Shaping a minibinder against Mycoplasma genitalium MG141.1

The starting design is a 78-residue minibinder that lays its second helix against the target, the uncharacterized protein MG141.1 from Mycoplasma genitalium.

Target sequence: MQLITRLCLLTRKHFVKRELLRLVKLDNQLEIDLNQNLKGRGYYLSVFGLKLDKKHLKAVVEKHLKVSCNDAKLTAMITALQQLAQDEKK

Starting design: SRKRRRRRLIKRFFKRGIKKKHKKKRKRFKRRIKRMKKKARSKKDKEELNELIDEYYQFENEMYFEAMDMADAVLANQ

Co-folded model of the target and the binder:
Amino acid sequence: MQLITRLCLLTRKHFVKRELLRLVKLDNQLEIDLNQNLKGRGYYLSVFGLKLDKKHLKAVVEKHLKVSCNDAKLTAMITALQQLAQDEKK
Amino acid sequence: SRKRRRRRLIKRFFKRGIKKKHKKKRKRFKRRIKRMKKKARSKKDKEELNELIDEYYQFENEMYFEAMDMADAVLANQ
């Protein structure tokens, strides 16, 4: 079975899809797609996003997706990335 | 403003250059998706279709990054 890869928004490098956080622009709003099953245009973040401060991460996401990323969504995004990083070490 | 000019350059590069450069691959994706939409019946088939559509969006995102790089290069030389 082939590994499915996607492009990370931050690094522009490819990673295994299940190691990435999927973000979706849906009805001009940012949605965090924890189960990778929402319809819409997907954007993928690697755990490298944890190496950026919050302000920088927010700016990169808003720049590429062209939507506002409020503090609640930013916190959820960081929490999801932390969980992915923790799961990767197991 | 610089942000507005950058946005206009990205759209121009994307529409006039990058989409044309990748015309063959774009048409191949569209044909594959159309074919799969007609034949997908099972839950597994529909999941495969959703995956193919996501791949296509990823391909478009890569083209958009290319257009962004071109626009940023123009603005950096001013």

Acidic side chains along this helix pair with the target's R6, R12, K17, R22 and R41, while other residues rest against its L7, L9, Y43 and H64. Every structure and outcome here is a computed prediction, not a laboratory measurement. Each candidate alters the working design, meaning the best so far. Changed residues always belong to the binder.

Problem: Q58N+E60M replaces a glutamine lying against target R6 and L7, and a glutamate salt-bridged to target R41. Determine whether predicted binding rises.

Solution: Yes, it is predicted to rise slightly, and both changes are kept. N58 still touches target R6 and hydrogen-bonds to the L7 backbone, while M60 only grazes target R41. The shorter amide may suit that backbone, but neither change is tested alone.

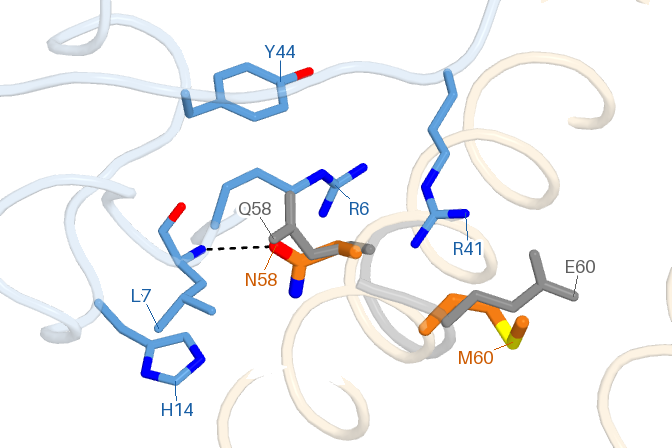
Q58N+E60M near target R6, L7, H14, R41 and Y44, with old side chains gray, new ones orange and target residues blue. These views use one predicted model apiece and draw its polar contacts as dashes; some don't hold up in repeat predictions, and the text doesn't count them.

Problem: Binder K27 has no lasting target contact, and Y57 leans on target R41. Tighter or looser binding after K27R+Y57G?

Solution: Tighter, as modelled, so both changes carry forward. R27 stays off the interface, G57 hardly reaches target R41, and binder D54 gains a hydrogen bond to the target's G42 backbone. Removing the ring may let the helix settle, though the effects are not separated.

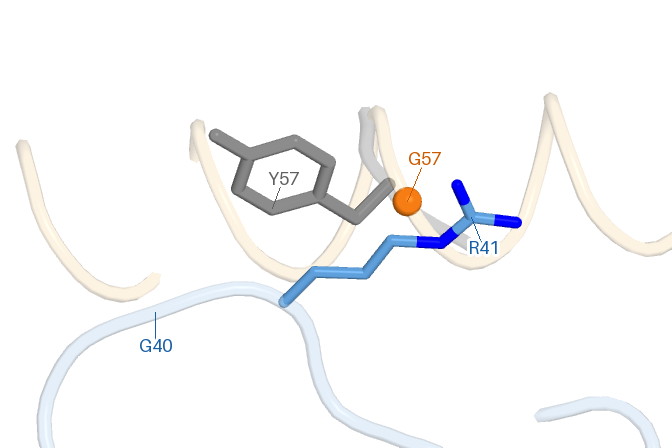
Y57G beside target G40 and R41.

Problem: Binder F65 spreads across target L7, L9, R12 and H64. Would F65V hurt the binder's grip?

Solution: No, the predicted grip improves, and V65 joins the working design. Valine touches only target L7 and R12, while binder N61 regains a hydrogen bond to the target's G42 backbone, lost in the previous step. A compact nonpolar group probably seats the helix better.

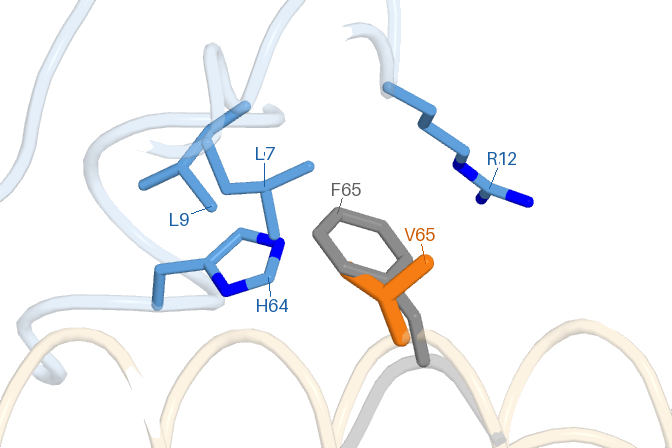
F65V among target L7, L9, R12 and H64.

Problem: Binder V65 now sits on target L7 and R12. Will the target be bound less tightly after V65L?

Solution: Yes, less tightly in the prediction, so valine stays. Leucine has the same partners, leaving the loss unexplained by contacts. Its longer shape may fit less comfortably.

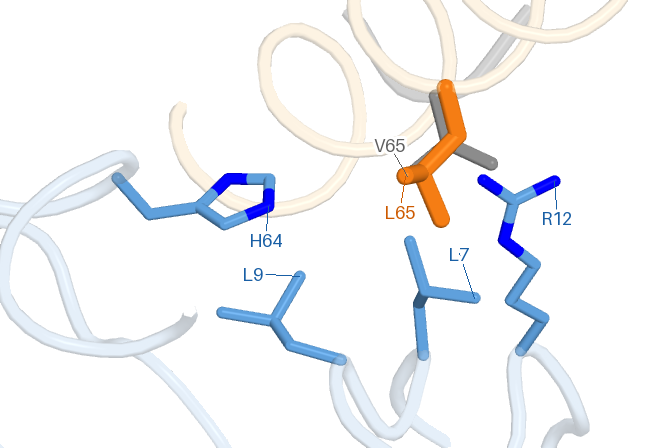
V65L among target L7, L9, R12 and H64.

Problem: M60E+V65F replaces a methionine now resting on target R41 and the valine against target L7 and R12. Determine whether predicted binding rises.

Solution: No, it is predicted to fall, and the candidate is dropped. E60 recovers its salt bridge to target R41 and F65 its broader footprint, but binder N61 loses its bond to target G42. Phenylalanine is the likelier cause, having already fared worse than valine on its own.

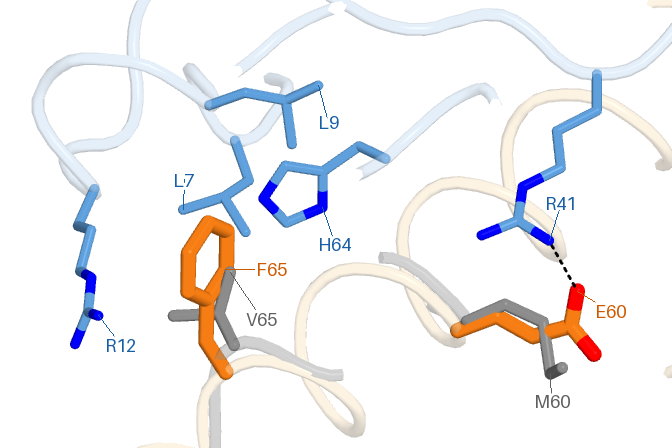
M60E+V65F with target L7, L9, R12, R41 and H64.

Problem: Binder E55 just brushes target R6, and M68 lies against target R12. Tighter or looser binding after E55D+M68W?

Solution: Neither, really: computed binding is about level, and the working design stands. D55 forms a salt bridge with target R6, and W68 shifts to target K63 and H64. These contacts may add little, or gains and losses may cancel.

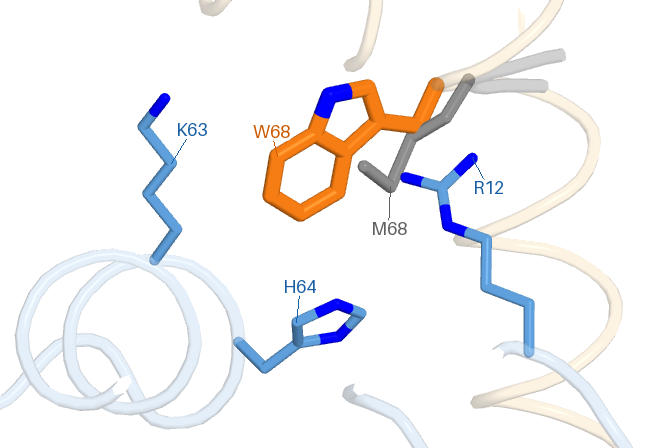
M68W near target R12, K63 and H64.

Problem: Binder E62 touches target L7 and hydrogen-bonds to target H14. Would E62T hurt the binder's grip?

Solution: No, binding is expected to hold steady, and E62 is retained. The shorter threonine scarcely reaches either partner, suggesting that those contacts contribute little overall.

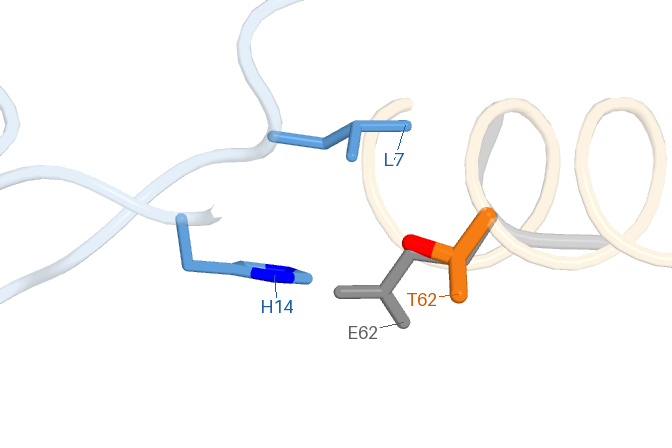
E62T beside target L7 and H14.

Problem: V65T puts a hydroxyl in place of one methyl on the valine that meets target L7 and R12. Will the target be bound less tightly?

Solution: Yes, far less tightly by prediction, so V65 remains. The binder can no longer be placed reliably on the target. Since threonine and valine are similar in size, this spot probably needs nonpolar character as well as compactness.

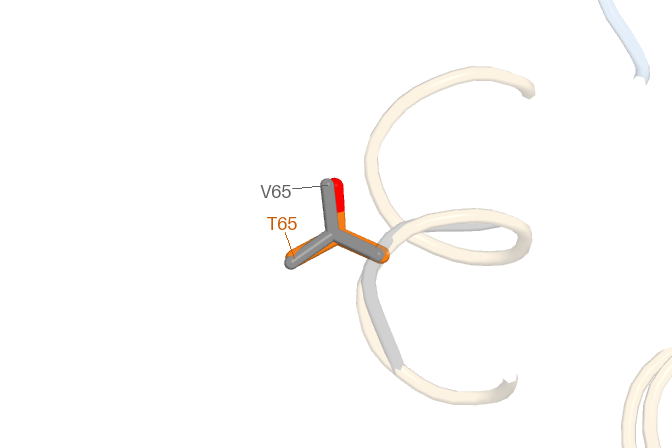
V65T, with the old binder laid onto the new pose and no target residue close enough to draw.

Problem: F14Y alters a first-helix residue with no stable target contact. Determine whether predicted binding rises.

Solution: Yes, modelled binding rises slightly, and Y14 is adopted. Tyrosine makes no lasting contact either, so the interface offers no explanation.

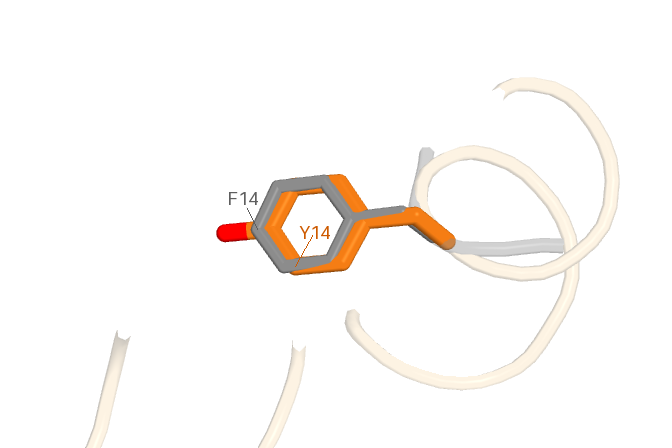
F14Y, with no target residue close enough to draw.

Problem: Binder R6 sits near the like charges of target R12 and K63, and binder Y64 rests on target H64. Tighter or looser binding after R6Y+Y64D?

Solution: Far looser, as computed, and neither change is kept. No dependable bound arrangement emerges. Trading the ring at position 64 for a short acid may remove useful packing, but the change at position 6 could also be responsible.

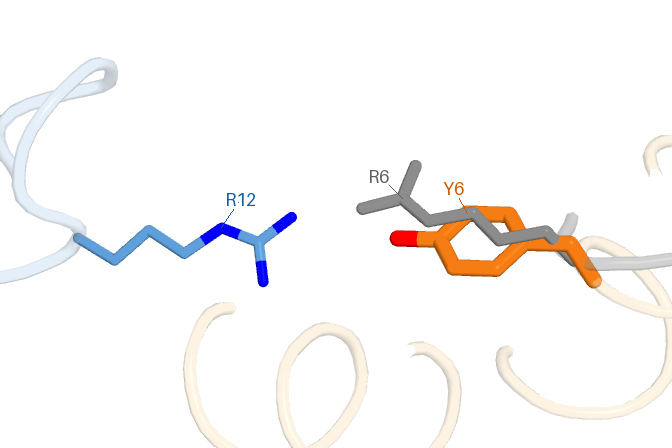
R6Y near target R12, with the old binder laid onto the new pose.

Problem: Binder S42, in a loop, has no steady target partner, and G57 only skims target R41. Would S42T+G57Y hurt the binder's grip?

Solution: Yes, predicted binding weakens, and the pair is discarded. T42 stays out of contact. Y57 presses on target G40 and R41, but binder I53 loses target G40, D54 its bond to target G42, and M68 its contact with target R12. Together with the earlier glycine result, this suggests that bulk at 57 displaces the helix, although neither candidate isolates it.

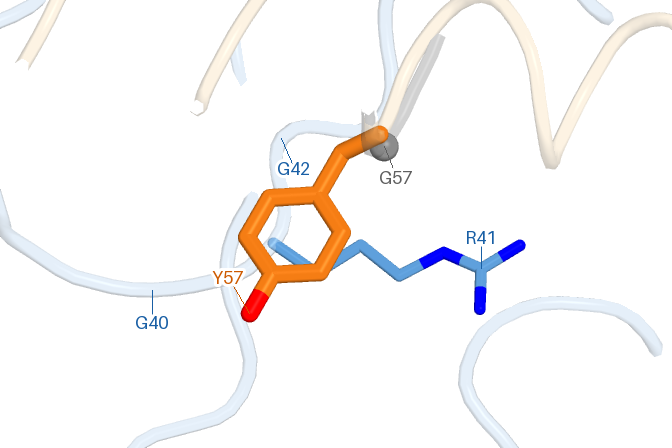
G57Y beside target G40, R41 and G42.

Problem: Binder N61 hydrogen-bonds to the target's R41 and G42 backbone and lies against its Y43. Will the target be bound less tightly after N61Y?

Solution: Yes, much less tightly in the model, so N61 stays. Tyrosine instead meets target L7, L9 and H64, bonding to the L9 backbone, while binder D69 and D72 lose their salt bridges to target R12. The ring seems too large for asparagine's niche.

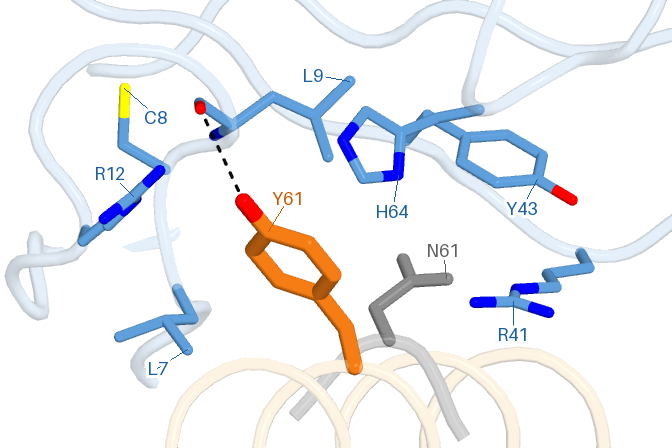
N61Y among target L7, C8, L9, R12, R41, Y43 and H64.

Problem: N61D turns that same amide, beside target R41, G42 and Y43, into an acid. Determine whether predicted binding rises.

Solution: No, computed binding falls, and the change is set aside. D61 forms a salt bridge with target R41 and touches L9, but gives up G42 and Y43. Aspartate matches asparagine in size, so the site probably prefers a neutral group that can donate a hydrogen bond.

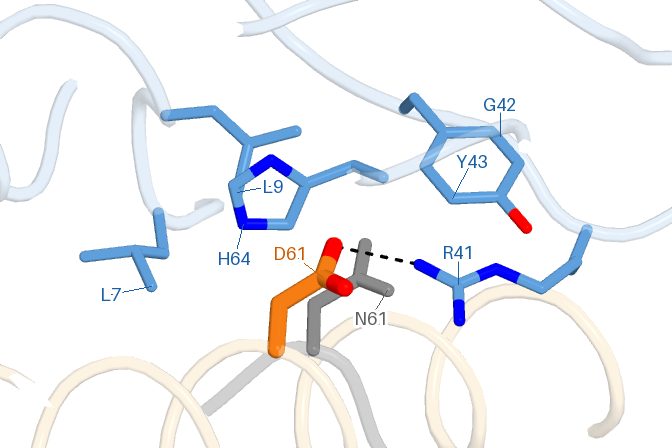
N61D among target L7, L9, R41, G42, Y43 and H64.

Problem: N61Y+E62M replaces the asparagine at target R41, G42 and Y43, and the glutamate at target L7 and H14. Tighter or looser binding?

Solution: Much looser, by prediction, leaving the working design unchanged. Y61 lies on target L7, L9 and H64 and hydrogen-bonds to that histidine, which binder Y64 no longer touches. M62 keeps only target L7. Tyrosine alone already fared badly, and methionine does not rescue it.

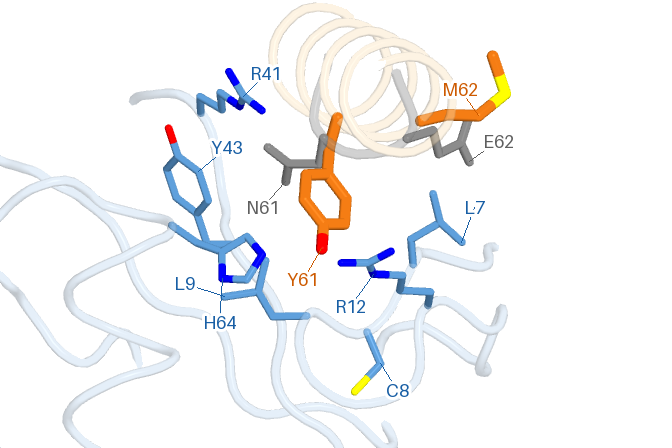
N61Y+E62M among target L7, C8, L9, R12, R41, Y43 and H64.

The best design carries F14Y+K27R+Y57G+Q58N+E60M+F65V. It is predicted to bind far better than the start, with a confidently modelled interface.

Final design: SRKRRRRRLIKRFYKRGIKKKHKKKRRRFKRRIKRMKKKARSKKDKEELNELIDEYGNFMNEMYVEAMDMADAVLANQ

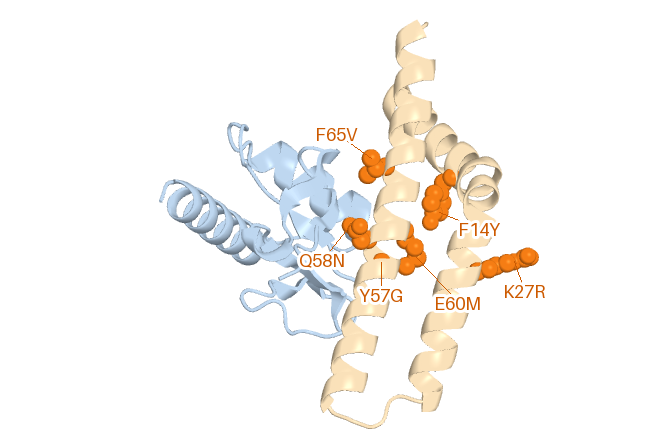
The final complex, with the target pale blue, the binder pale orange and side chains that differ from the start as orange spheres.

For this target, the predictions favor a helix with acids at both ends of its binding face: E51 and D54 toward the target's R6, K17 and R22, and D69 and D72 toward its R12. Between them, the clearest preferences are a neutral amide at 61, against target R41, G42 and Y43, and a compact nonpolar valine at 65, against target L7 and R12. Glycine at 57, asparagine at 58, methionine at 60 and a ring at 64 have support only from paired changes, while 55, 62 and 68 appear more tolerant. The predictions disfavor a ring or an acid at 61, larger or polar residues at 65, and probably bulk at 57. An extra salt bridge or a wider footprint does not by itself improve predicted binding.